# Fitting a minibinder to a Rhododendron GDSL esterase/lipase

This site on a Rhododendron GDSL esterase/lipase poses two chemical problems at once. A strand offers backbone amides and carbonyls that need well-aligned hydrogen-bond partners, while the helices and loops around it present aliphatic and aromatic side chains mixed with a few polar ones. A binder has to satisfy the backbone and cover the nonpolar surface in a single pose. All structures and binding effects here come from computation, with nothing measured.

Target sequence: MGCLPGYLTLFRNKDQMHYDSNNCQRGLNTFTMLHNNHLQQALMELRLEFPHVQIVYGDYYKAFMALLRNRVLLGFRKETQMKACCGFGGPYNFHPAMMCGNRGIKVCSNPTEYIQWDGFQLTQEALKHIVEAFMSGRGYVYPEFKFPEVMHCKM

Starting binder, 84 residues: MSEALDFSFDVDGKDGDYANVVAKLKDKDGITVEVLIQNYKGKLYLFVIWVEPNLNKKIDEKVKDIIKLIRDLLKEVKDAQKKQ

Here is the predicted structure of the unmutated complex.
Amino acid sequence: MGCLPGYLTLFRNKDQMHYDSNNCQRGLNTFTMLHNNHLQQALMELRLEFPHVQIVYGDYYKAFMALLRNRVLLGFRKETQMKACCGFGGPYNFHPAMMCGNRGIKVCSNPTEYIQWDGFQLTQEALKHIVEAFMSGRGYVYPEFKFPEVMHCKM
Amino acid sequence: MSEALDFSFDVDGKDGDYANVVAKLKDKDGITVEVLIQNYKGKLYLFVIWVEPNLNKKIDEKVKDIIKLIRDLLKEVKDAQKKQ
């Protein structure tokens, strides 16, 4: 996904035309959408093979882009939206030689204001909103399915 | 259960006929798929919640690996249901 601090650091481009209005990299987002399209088509084969199972796809990419558009209303800071909470400097607070979990790597003071945890994973607060989008009935799952309340409590 | 599978099993007594199983499927290449399996009123549901893409492989190869992990899980669940 073209919005993650790890990928933004590794595939940094001088030309601003490669970035969208949210400062995500267009090419990486195109790759993610293509991957997810292929995955959904392959899931159709599984639905035919296991017709007694209702297979539901959660559109994580769509839910994340909605989170990003609403980040301030959801309590996230605009200044940190592209920065990892746990990291070692740089514009995205991600350095491939000094990854989260190594000695001396700092964790931000307030993880609930960050979307990004370590450059590849989201914070618990961000994931909470992704799950809420899946449960919303607003087109973040396919086919549409109303989640029972108990299914979201431990995710 | 295949290698690297991690299950947690919660039974919700509200409806009496279903259980929630959260599974984190991982293969040898570090591909991770998170699914939720639910048996609700005698019907089995599988929810694909999270797939971590791996940029080191072509999309078709990556999708094949993900589908294999899910298929293997569904076969194990089907076999377990027949023994009930």
């Amino acid at each position: 996904m073209g919005c993650l601090p790890g990928y933004l650091t590794l595939f940094r481009n001088k030309d601003q035309m490669h970035y969208d209005s949210n400062n995500c990299q267009r090419g990486l987002n195109t790759f993610t959408m293509l991957h997810n399209n292929h995955l959904q088509q392959a899931l159709m084969e599984l639905r035919l093979e296991f017709p007694h199972v209702q297979i539901v796809y959660g559109d994580y990419y769509k839910a994340f882009m909605a989170l990003l558009r609403n980040r301030v209303l959801l309590g996230f800071r605009k200044e940190t939206q592209m920065k990892a909470c746990c990291g070692f400097g740089g514009p995205y607070n991600f350095h491939p030689a000094m990854m989260c979990g190594n000695r001396g790597i700092k964790v931000c003071s307030n993880p609930t204001e960050y979307i990004q945890w370590d450059g590849f994973q989201l914070t618990q607060e961000a994931l909470k909103h992704i799950v809420e989008a899946f449960m919303s009935g607003r087109g973040y799952v396919y086919p549409e399915f109303k989640f029972p309340e108990v299914m979201h409590c431990k995710m | 259960m295949s290698e690297a599978l991690d299950f947690s099993f919660d039974v919700d007594g509200k409806d009496g006929d279903y259980a929630n199983v959260v599974a984190k499927l991982k293969d040898k290449d570090g591909i991770t798929v998170e699914v939720l399996i639910q048996n609700y009123k005698g019907k089995l549901y599988l929810f694909v919640i999270w797939v971590e893409p791996n940029l080191n492989k072509k999309i078709d190869e990556k999708v094949k690996d993900i589908i294999k992990l899910i298929r293997d899980l569904l076969k194990e669940v089907k076999d377990a249901q027949k023994k009930q």

In the starting model, the binder's third strand pairs with target Q54, V56 and G58, and its helix lies along the target helix running from F31 to E49. Each variant is built on the template, meaning the best design so far, and compared with it. Swaps always refer to binder residues.

## L46->K

For the L46->K variant, predicted affinity relative to the template falls. Binder L46 sits in the pairing strand, hydrogen-bonding through its backbone to target Q54 and V56 and resting against I55. With lysine there, the model finds no reliable placement for the binder. A charge is probably costly in this nonpolar seam.

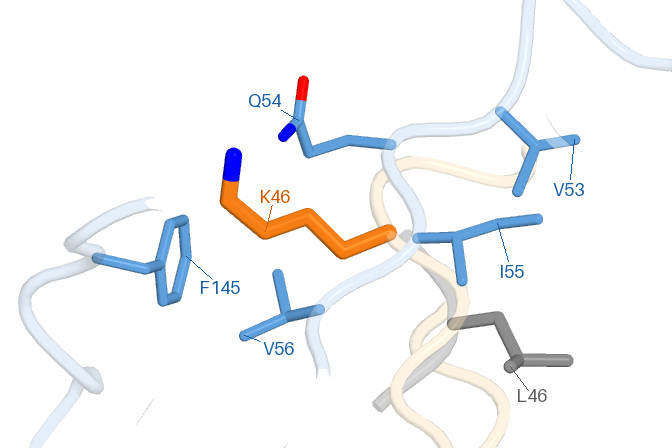
L46->K laid onto the earlier pose near target Q54, I55 and V56, with the old side chain gray, the new one orange and target residues blue. Dashes in these pictures mark polar contacts in a single prediction; a bond that most other predictions lack is treated as absent in the text.

## D60->I, I67->L and L74->W

Introducing these three helix swaps is predicted to lower binding sharply. In the template, D60 hydrogen-bonds to target H38, I67 meets target A42, L43 and L46, and L74 meets target F50 and V53. The variant has no dependable pose. Losing a hydrogen bond and adding a bulky indole could each hurt, but their effects cannot be separated.

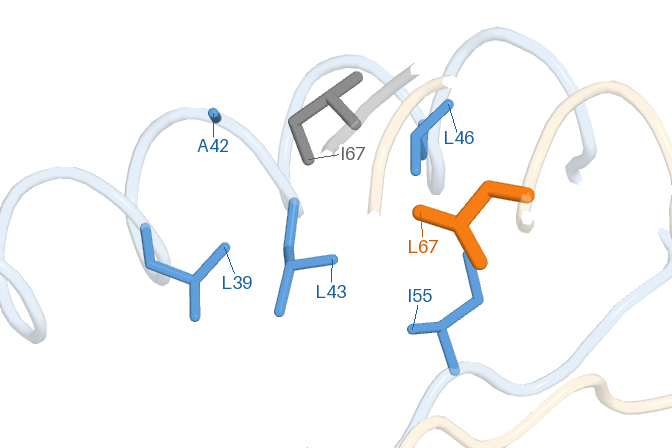
I67->L laid onto the earlier pose, beside target A42, L43 and L46.

## I59->V

When I59->V is introduced, predicted binding holds steady. Near the start of the binder helix, valine reaches the same target residues as isoleucine: F31, L34, H35 and H38. Both side chains are branched and nonpolar, and the extra carbon appears dispensable. The template keeps I59.

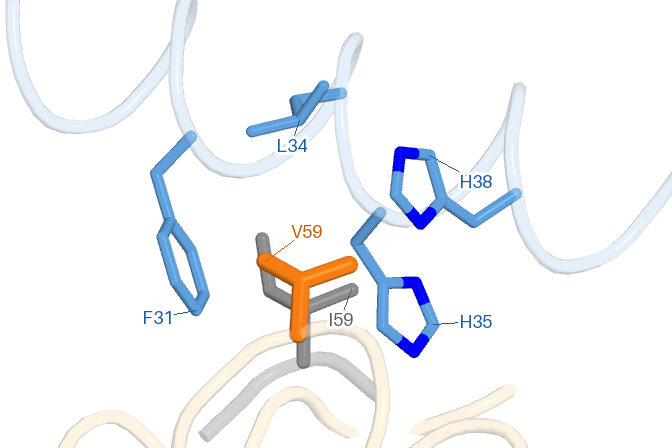
I59->V against target F31, L34, H35 and H38.

## D10->I, L44->R and V63->T

For this variant, modelled affinity falls. Strand residue R44 keeps the backbone bond to target Q54 but loses leucine's contact with target V53. In the helix, T63 only grazes target H38 and L39, where valine sat firmly. Loop position 10 gives up a faint contact with target K154. Weaker nonpolar packing at 44 and 63 is a plausible cause, though neither is isolated.

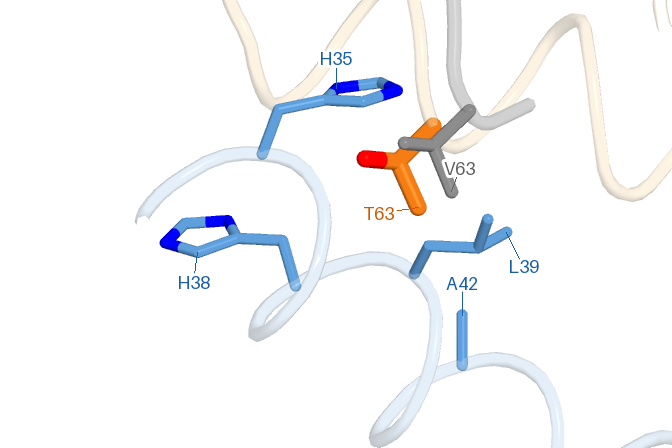
V63->T near target H35, H38, L39 and A42.

## K78->I

Introducing K78->I is expected to raise binding. Late in the binder helix, lysine only brushes target H52. Isoleucine instead settles against target F50, joining binder R71, L74 and K75 around that ring. Branched hydrocarbon likely covers the aromatic surface better than a flexible, charged chain does. Elsewhere, binder F7 picks up target V131. The template now carries I78.

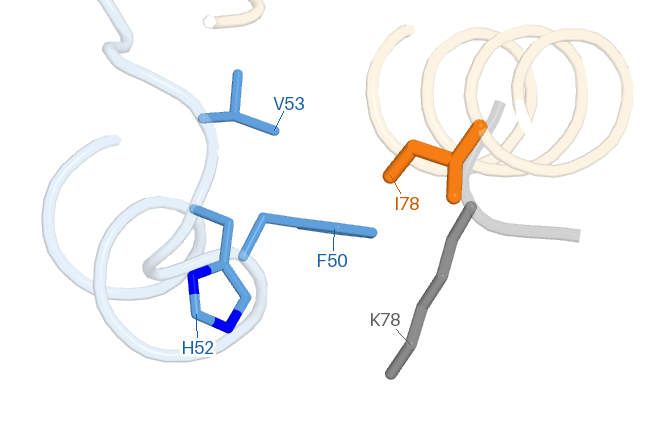
K78->I beside target F50, H52 and V53.

## I67->T

When I67->T is introduced, computed binding stays about the same. Threonine, in the middle of the helix, keeps target L46 but no longer reaches A42 or L43. Binder W50 and L55 gain target F64 and L28, respectively, which may compensate. Position 67 seems to tolerate a smaller, more polar residue, but the template retains isoleucine.

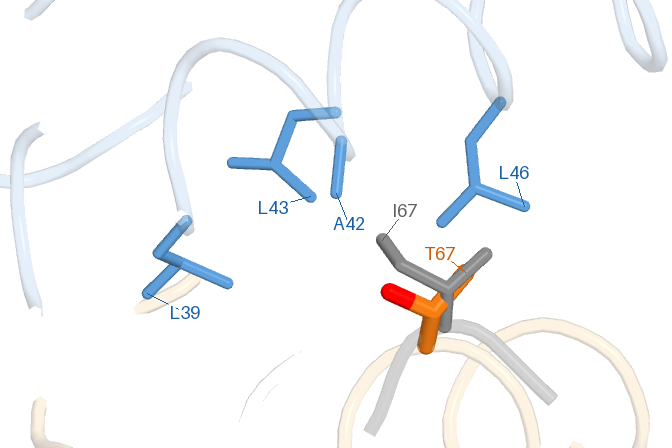
I67->T facing target A42, L43 and L46.

## D6->F, Y40->V and P53->T

For this variant, predicted affinity falls. Binder Y40, on the second strand, lies against target P148, V150 and M151, and valine holds none of them. In the loop after the third strand, T53 keeps target H35 but loses proline's contact with F31. F6 finds no lasting partner. Binder V51 also loses its backbone bond to target Y60. Removing the tyrosine ring or loosening the loop could account for the decline.

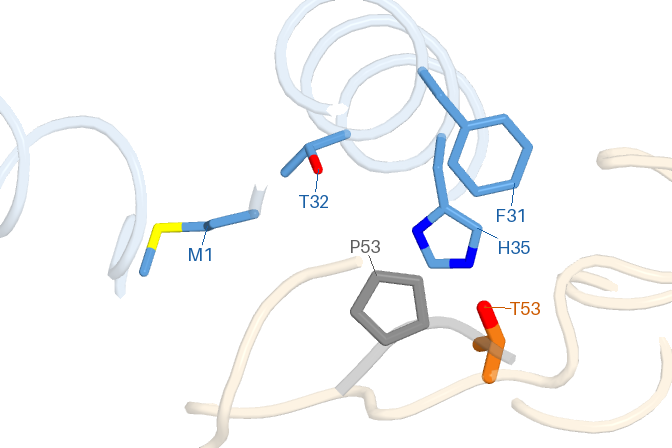
P53->T near target F31, T32 and H35.

## L46->I

Introducing L46->I is predicted to lower binding. The backbone bonds to target Q54 and V56 survive, but the side chain meets target V53 instead of I55. Nearby, binder V48 loses target L43 and Y57. Moving the branch closer to the backbone may disturb packing along the strand in this template, despite the unchanged size. Leucine stays.

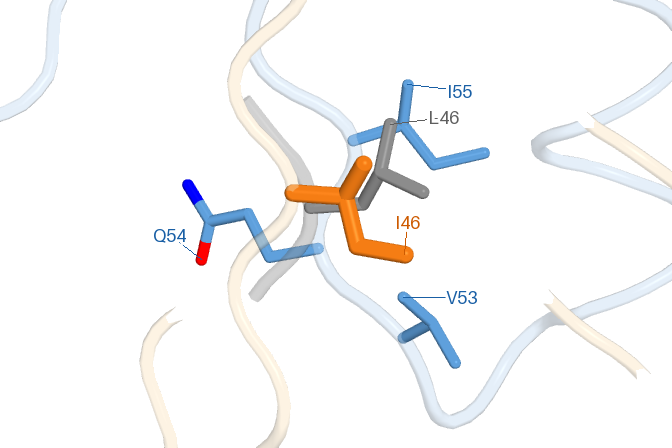
L46->I alongside target V53, Q54 and I55.

## D6->S

When D6->S is introduced, modelled binding holds steady. The loop aspartate only skims target L127 and M155, and serine makes no persistent contact, so the position appears peripheral. Binder F7 loses target V131 without an evident net cost. The swap is not carried forward.

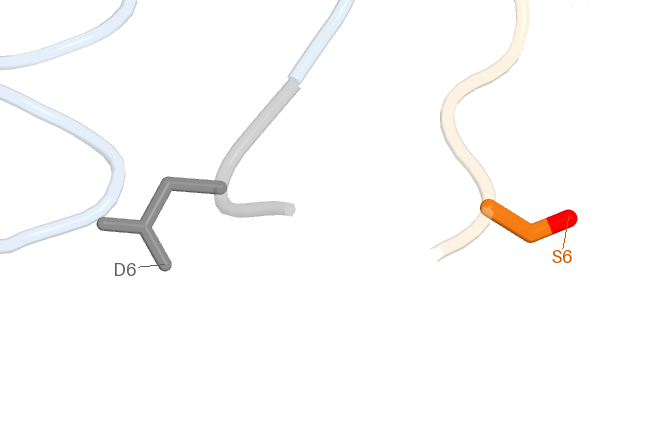
D6->S with the old binder laid onto the new pose, and no target residue close enough to draw.

## L55->F

For the L55->F variant, predicted affinity rises. Binder L55, in the loop leading into the helix, touches target Y7, F11 and F31. Phenylalanine keeps these and extends to target M1 and L28. Its broad ring probably fills this aromatic patch more completely. Binder W50 also gains target F64 and I130, although V51 loses its backbone bond to target Y60. F55 joins I78 in the template.

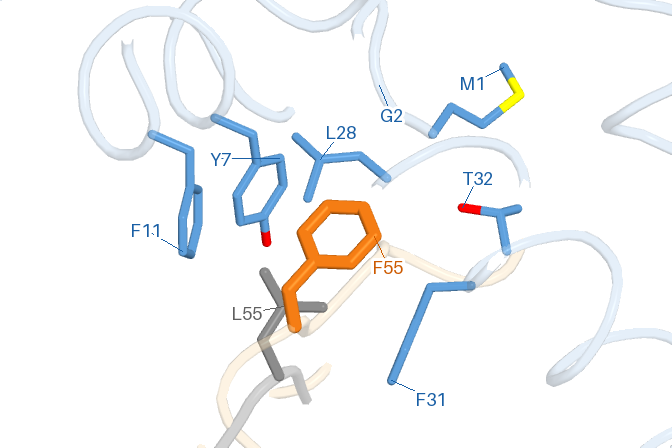
L55->F among target M1, Y7, F11, L28 and F31.

## I49->V, V51->R and L74->M

Introducing these swaps is expected to lower binding substantially. On the strand, V49 keeps target F134 and adds Y60, while R51 still touches target Y60. In the helix, M74 keeps target F50 and adds V53. The whole pose shifts, however, and binder V48 loses target L43. The local contacts do not explain so large a drop; accommodating a long, charged arginine is one possible cause.

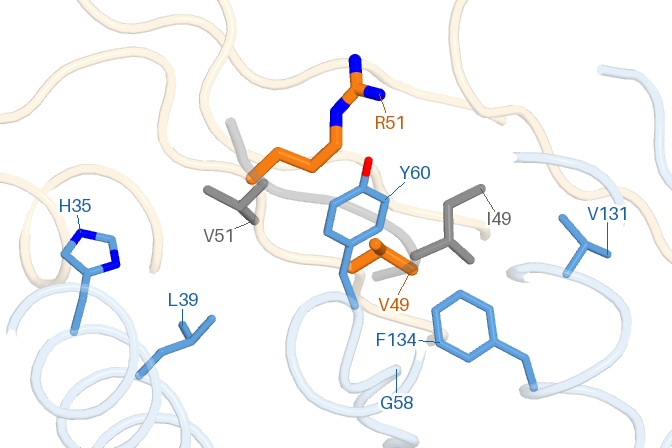
I49->V and V51->R near target H35, L39, Y60 and F134.

## M1->F, L46->I and K62->Y

When these swaps are introduced, predicted binding stays level. Binder position 1 remains off the interface, and helix residue Y62 meets target H35 as lysine did. The pose shifts, with I46 keeping its backbone bonds and now touching target I55. Since L46->I alone lowered predicted binding on an earlier template, its cost seems to depend on its surroundings. None of these swaps is kept.

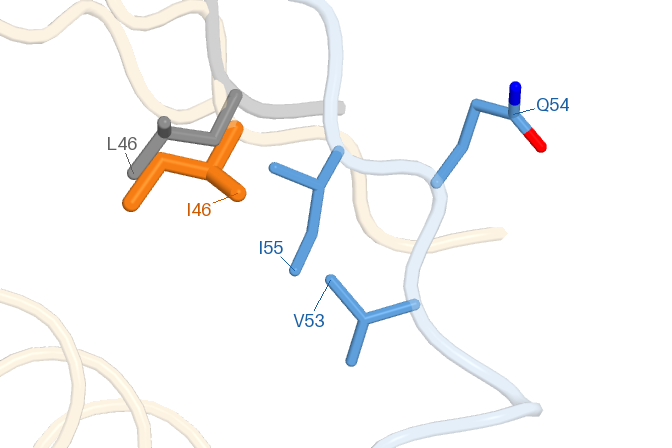
L46->I beside target V53, Q54 and I55.

## N54->Y, I67->V and L74->I

For this variant, computed affinity falls. Loop residue Y54 only grazes target Y7 and F31, as asparagine did. V67 keeps target A42 and L46 but loses L43, and I74 still meets target F50. Binder P53 also loses its packing and backbone bond with target Y7. Threonine at 67 shed target L43 without a predicted penalty, so that loss alone is an unconvincing explanation.

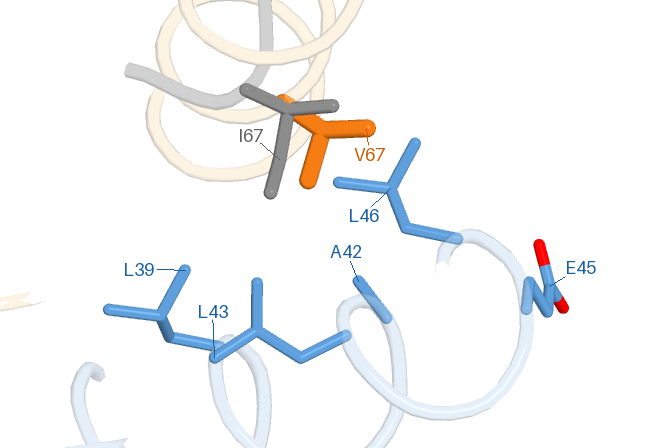
I67->V facing target A42, L43 and L46.

## V48->I

Introducing V48->I is predicted to leave binding intact. Like valine, isoleucine bonds through its backbone to target V56 and G58 and leans against L43. Both residues suit a strand, and there seems to be room for the extra carbon. The template keeps valine.

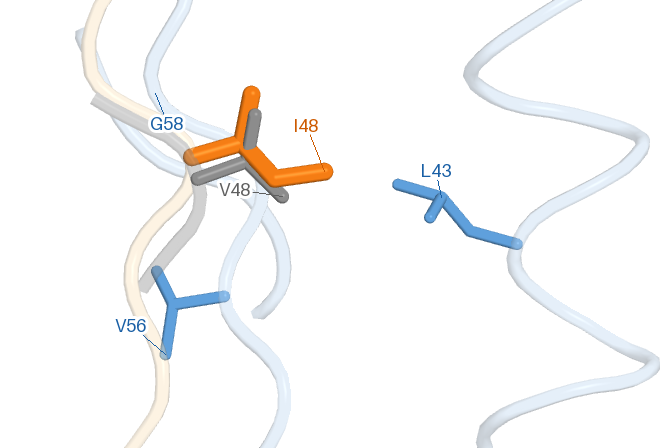
V48->I next to target L43, V56 and G58.

## L46->F, V48->H and V63->Y

When these swaps are introduced, predicted binding declines steeply. Binder L46 and V48 supply backbone bonds to target Q54, V56 and G58, while V63 fits against target H38 and L39. With rings at all three positions, the model cannot place the binder with confidence. Crowding between the paired strand and the target helix is a reasonable inference, though no single swap can be blamed.

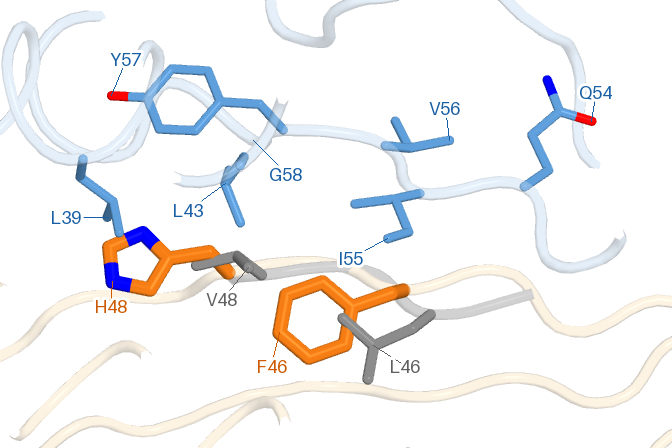
V48->H and L46->F near target L39, L43 and the Q54 to G58 strand.

## L5->E, K43->Q and K62->N

For this variant, predicted affinity rises. At the start of the pairing strand, Q43 hydrogen-bonds to the backbone of target H52, which lysine only brushed. Helix residue N62 has just a light touch on target F31 and H35, whereas lysine rested against H35. Loop position 5 stays off the interface. Binder V51 regains target L39 and its backbone bond to Y60, while P53 loses target Y7.

The glutamine amide may secure the end of the strand pairing, and the swaps also make the binder more negative, but neither effect is isolated. All three enter the template.

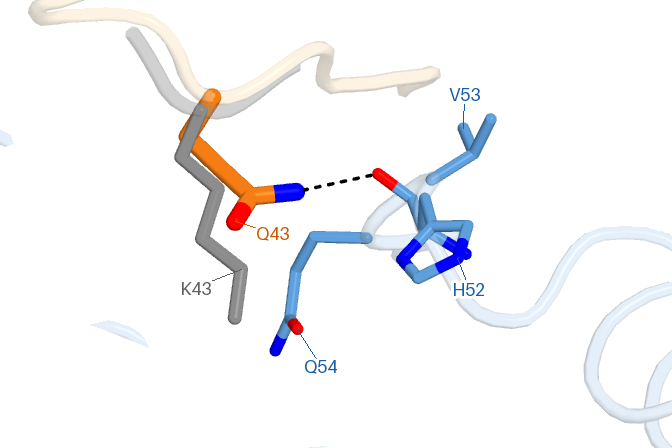
K43->Q beside target H52, V53 and Q54.

## V51->L, E52->M and R71->I

Introducing these swaps is expected to lower binding sharply. At the end of the strand, L51 keeps target L39 and adds H35 but loses both packing and backbone bonding with Y60. Binder E52 hydrogen-bonds to target Y7 and the backbone of M1, and methionine does neither. In the helix, I71 keeps target L46 and F50 but forfeits arginine's salt bridge to E49. The combined loss of polar anchors probably matters, though their shares are unknown.

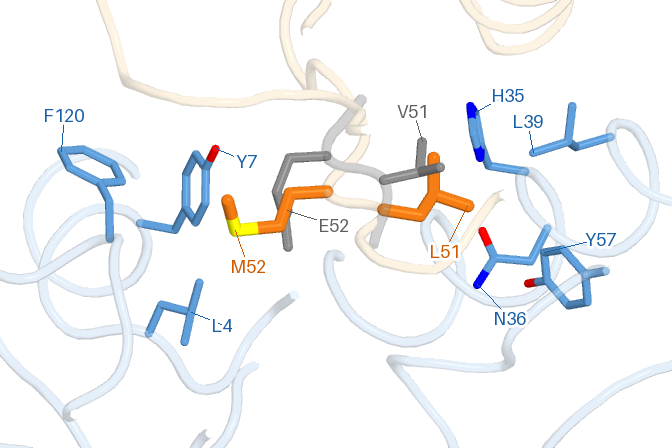
V51->L and E52->M near target L4, Y7, H35 and L39.

## V48->I with E5, Q43 and N62 in place

When V48->I is introduced into this template, modelled binding holds steady. Isoleucine keeps the backbone bonds to target V56 and G58 and the contact with Y57, and also reaches L43. The added contact brings no clear benefit, matching the earlier result for this swap. Valine remains.

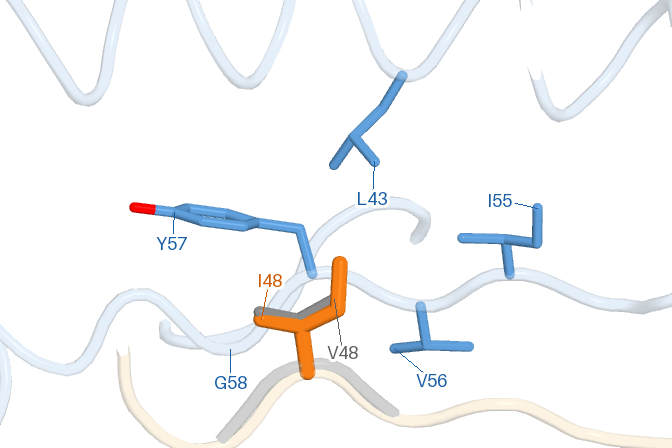
V48->I near target L43, V56, Y57 and G58.

## The final design

The best design overall carries L5->E, K43->Q, L55->F, K62->N and K78->I. It is predicted to bind far better than the starting binder, and its interface is modelled with confidence.

Final sequence: MSEAEDFSFDVDGKDGDYANVVAKLKDKDGITVEVLIQNYKGQLYLFVIWVEPNFNKKIDENVKDIIKLIRDLLKEVIDAQKKQ

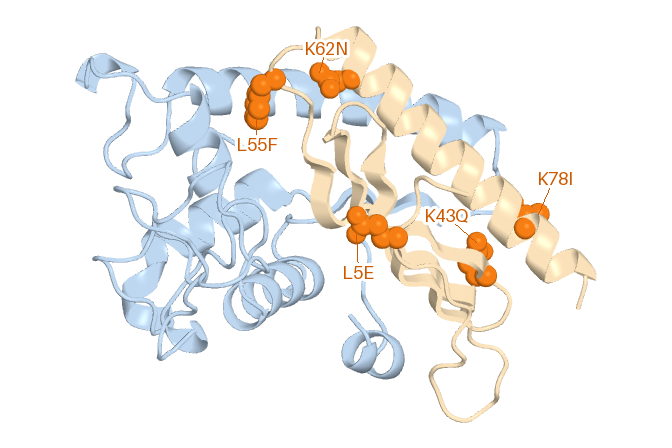
The final complex, with the target pale blue, the binder pale orange and side chains that differ from the start as orange spheres.

## What this target wants from a binder

The predictions favor a binder strand that pairs through positions 44, 46 and 48 with target Q54, V56 and G58. Leucine is the safest choice at 46, and either valine or isoleucine serves at 48. Binder Y40, Y45, F47 and W50 supply aromatic cover for the neighboring nonpolar surface.

They also favor nonpolar helix residues at 59, 63, 67 and 74, with some tolerance for smaller side chains at 59 and 67. The clearest single-swap gains come at the ends of that contact face: phenylalanine at 55 for the patch around target Y7, F11 and F31, and isoleucine at 78 for target F50.

Polar residues are favored where they have partners: binder Q43 with the backbone of target H52, E52 with target M1 and Y7, D60 with target H38, and R71 with target E49. The evidence for these comes from combined swaps, as does the case for keeping V51.

The predictions argue against lysine at 46, against crowding 46, 48 and 63 with rings together, and against trading several polar anchors for hydrocarbon. Added hydrophobicity appears to help where it has nonpolar target surface to cover.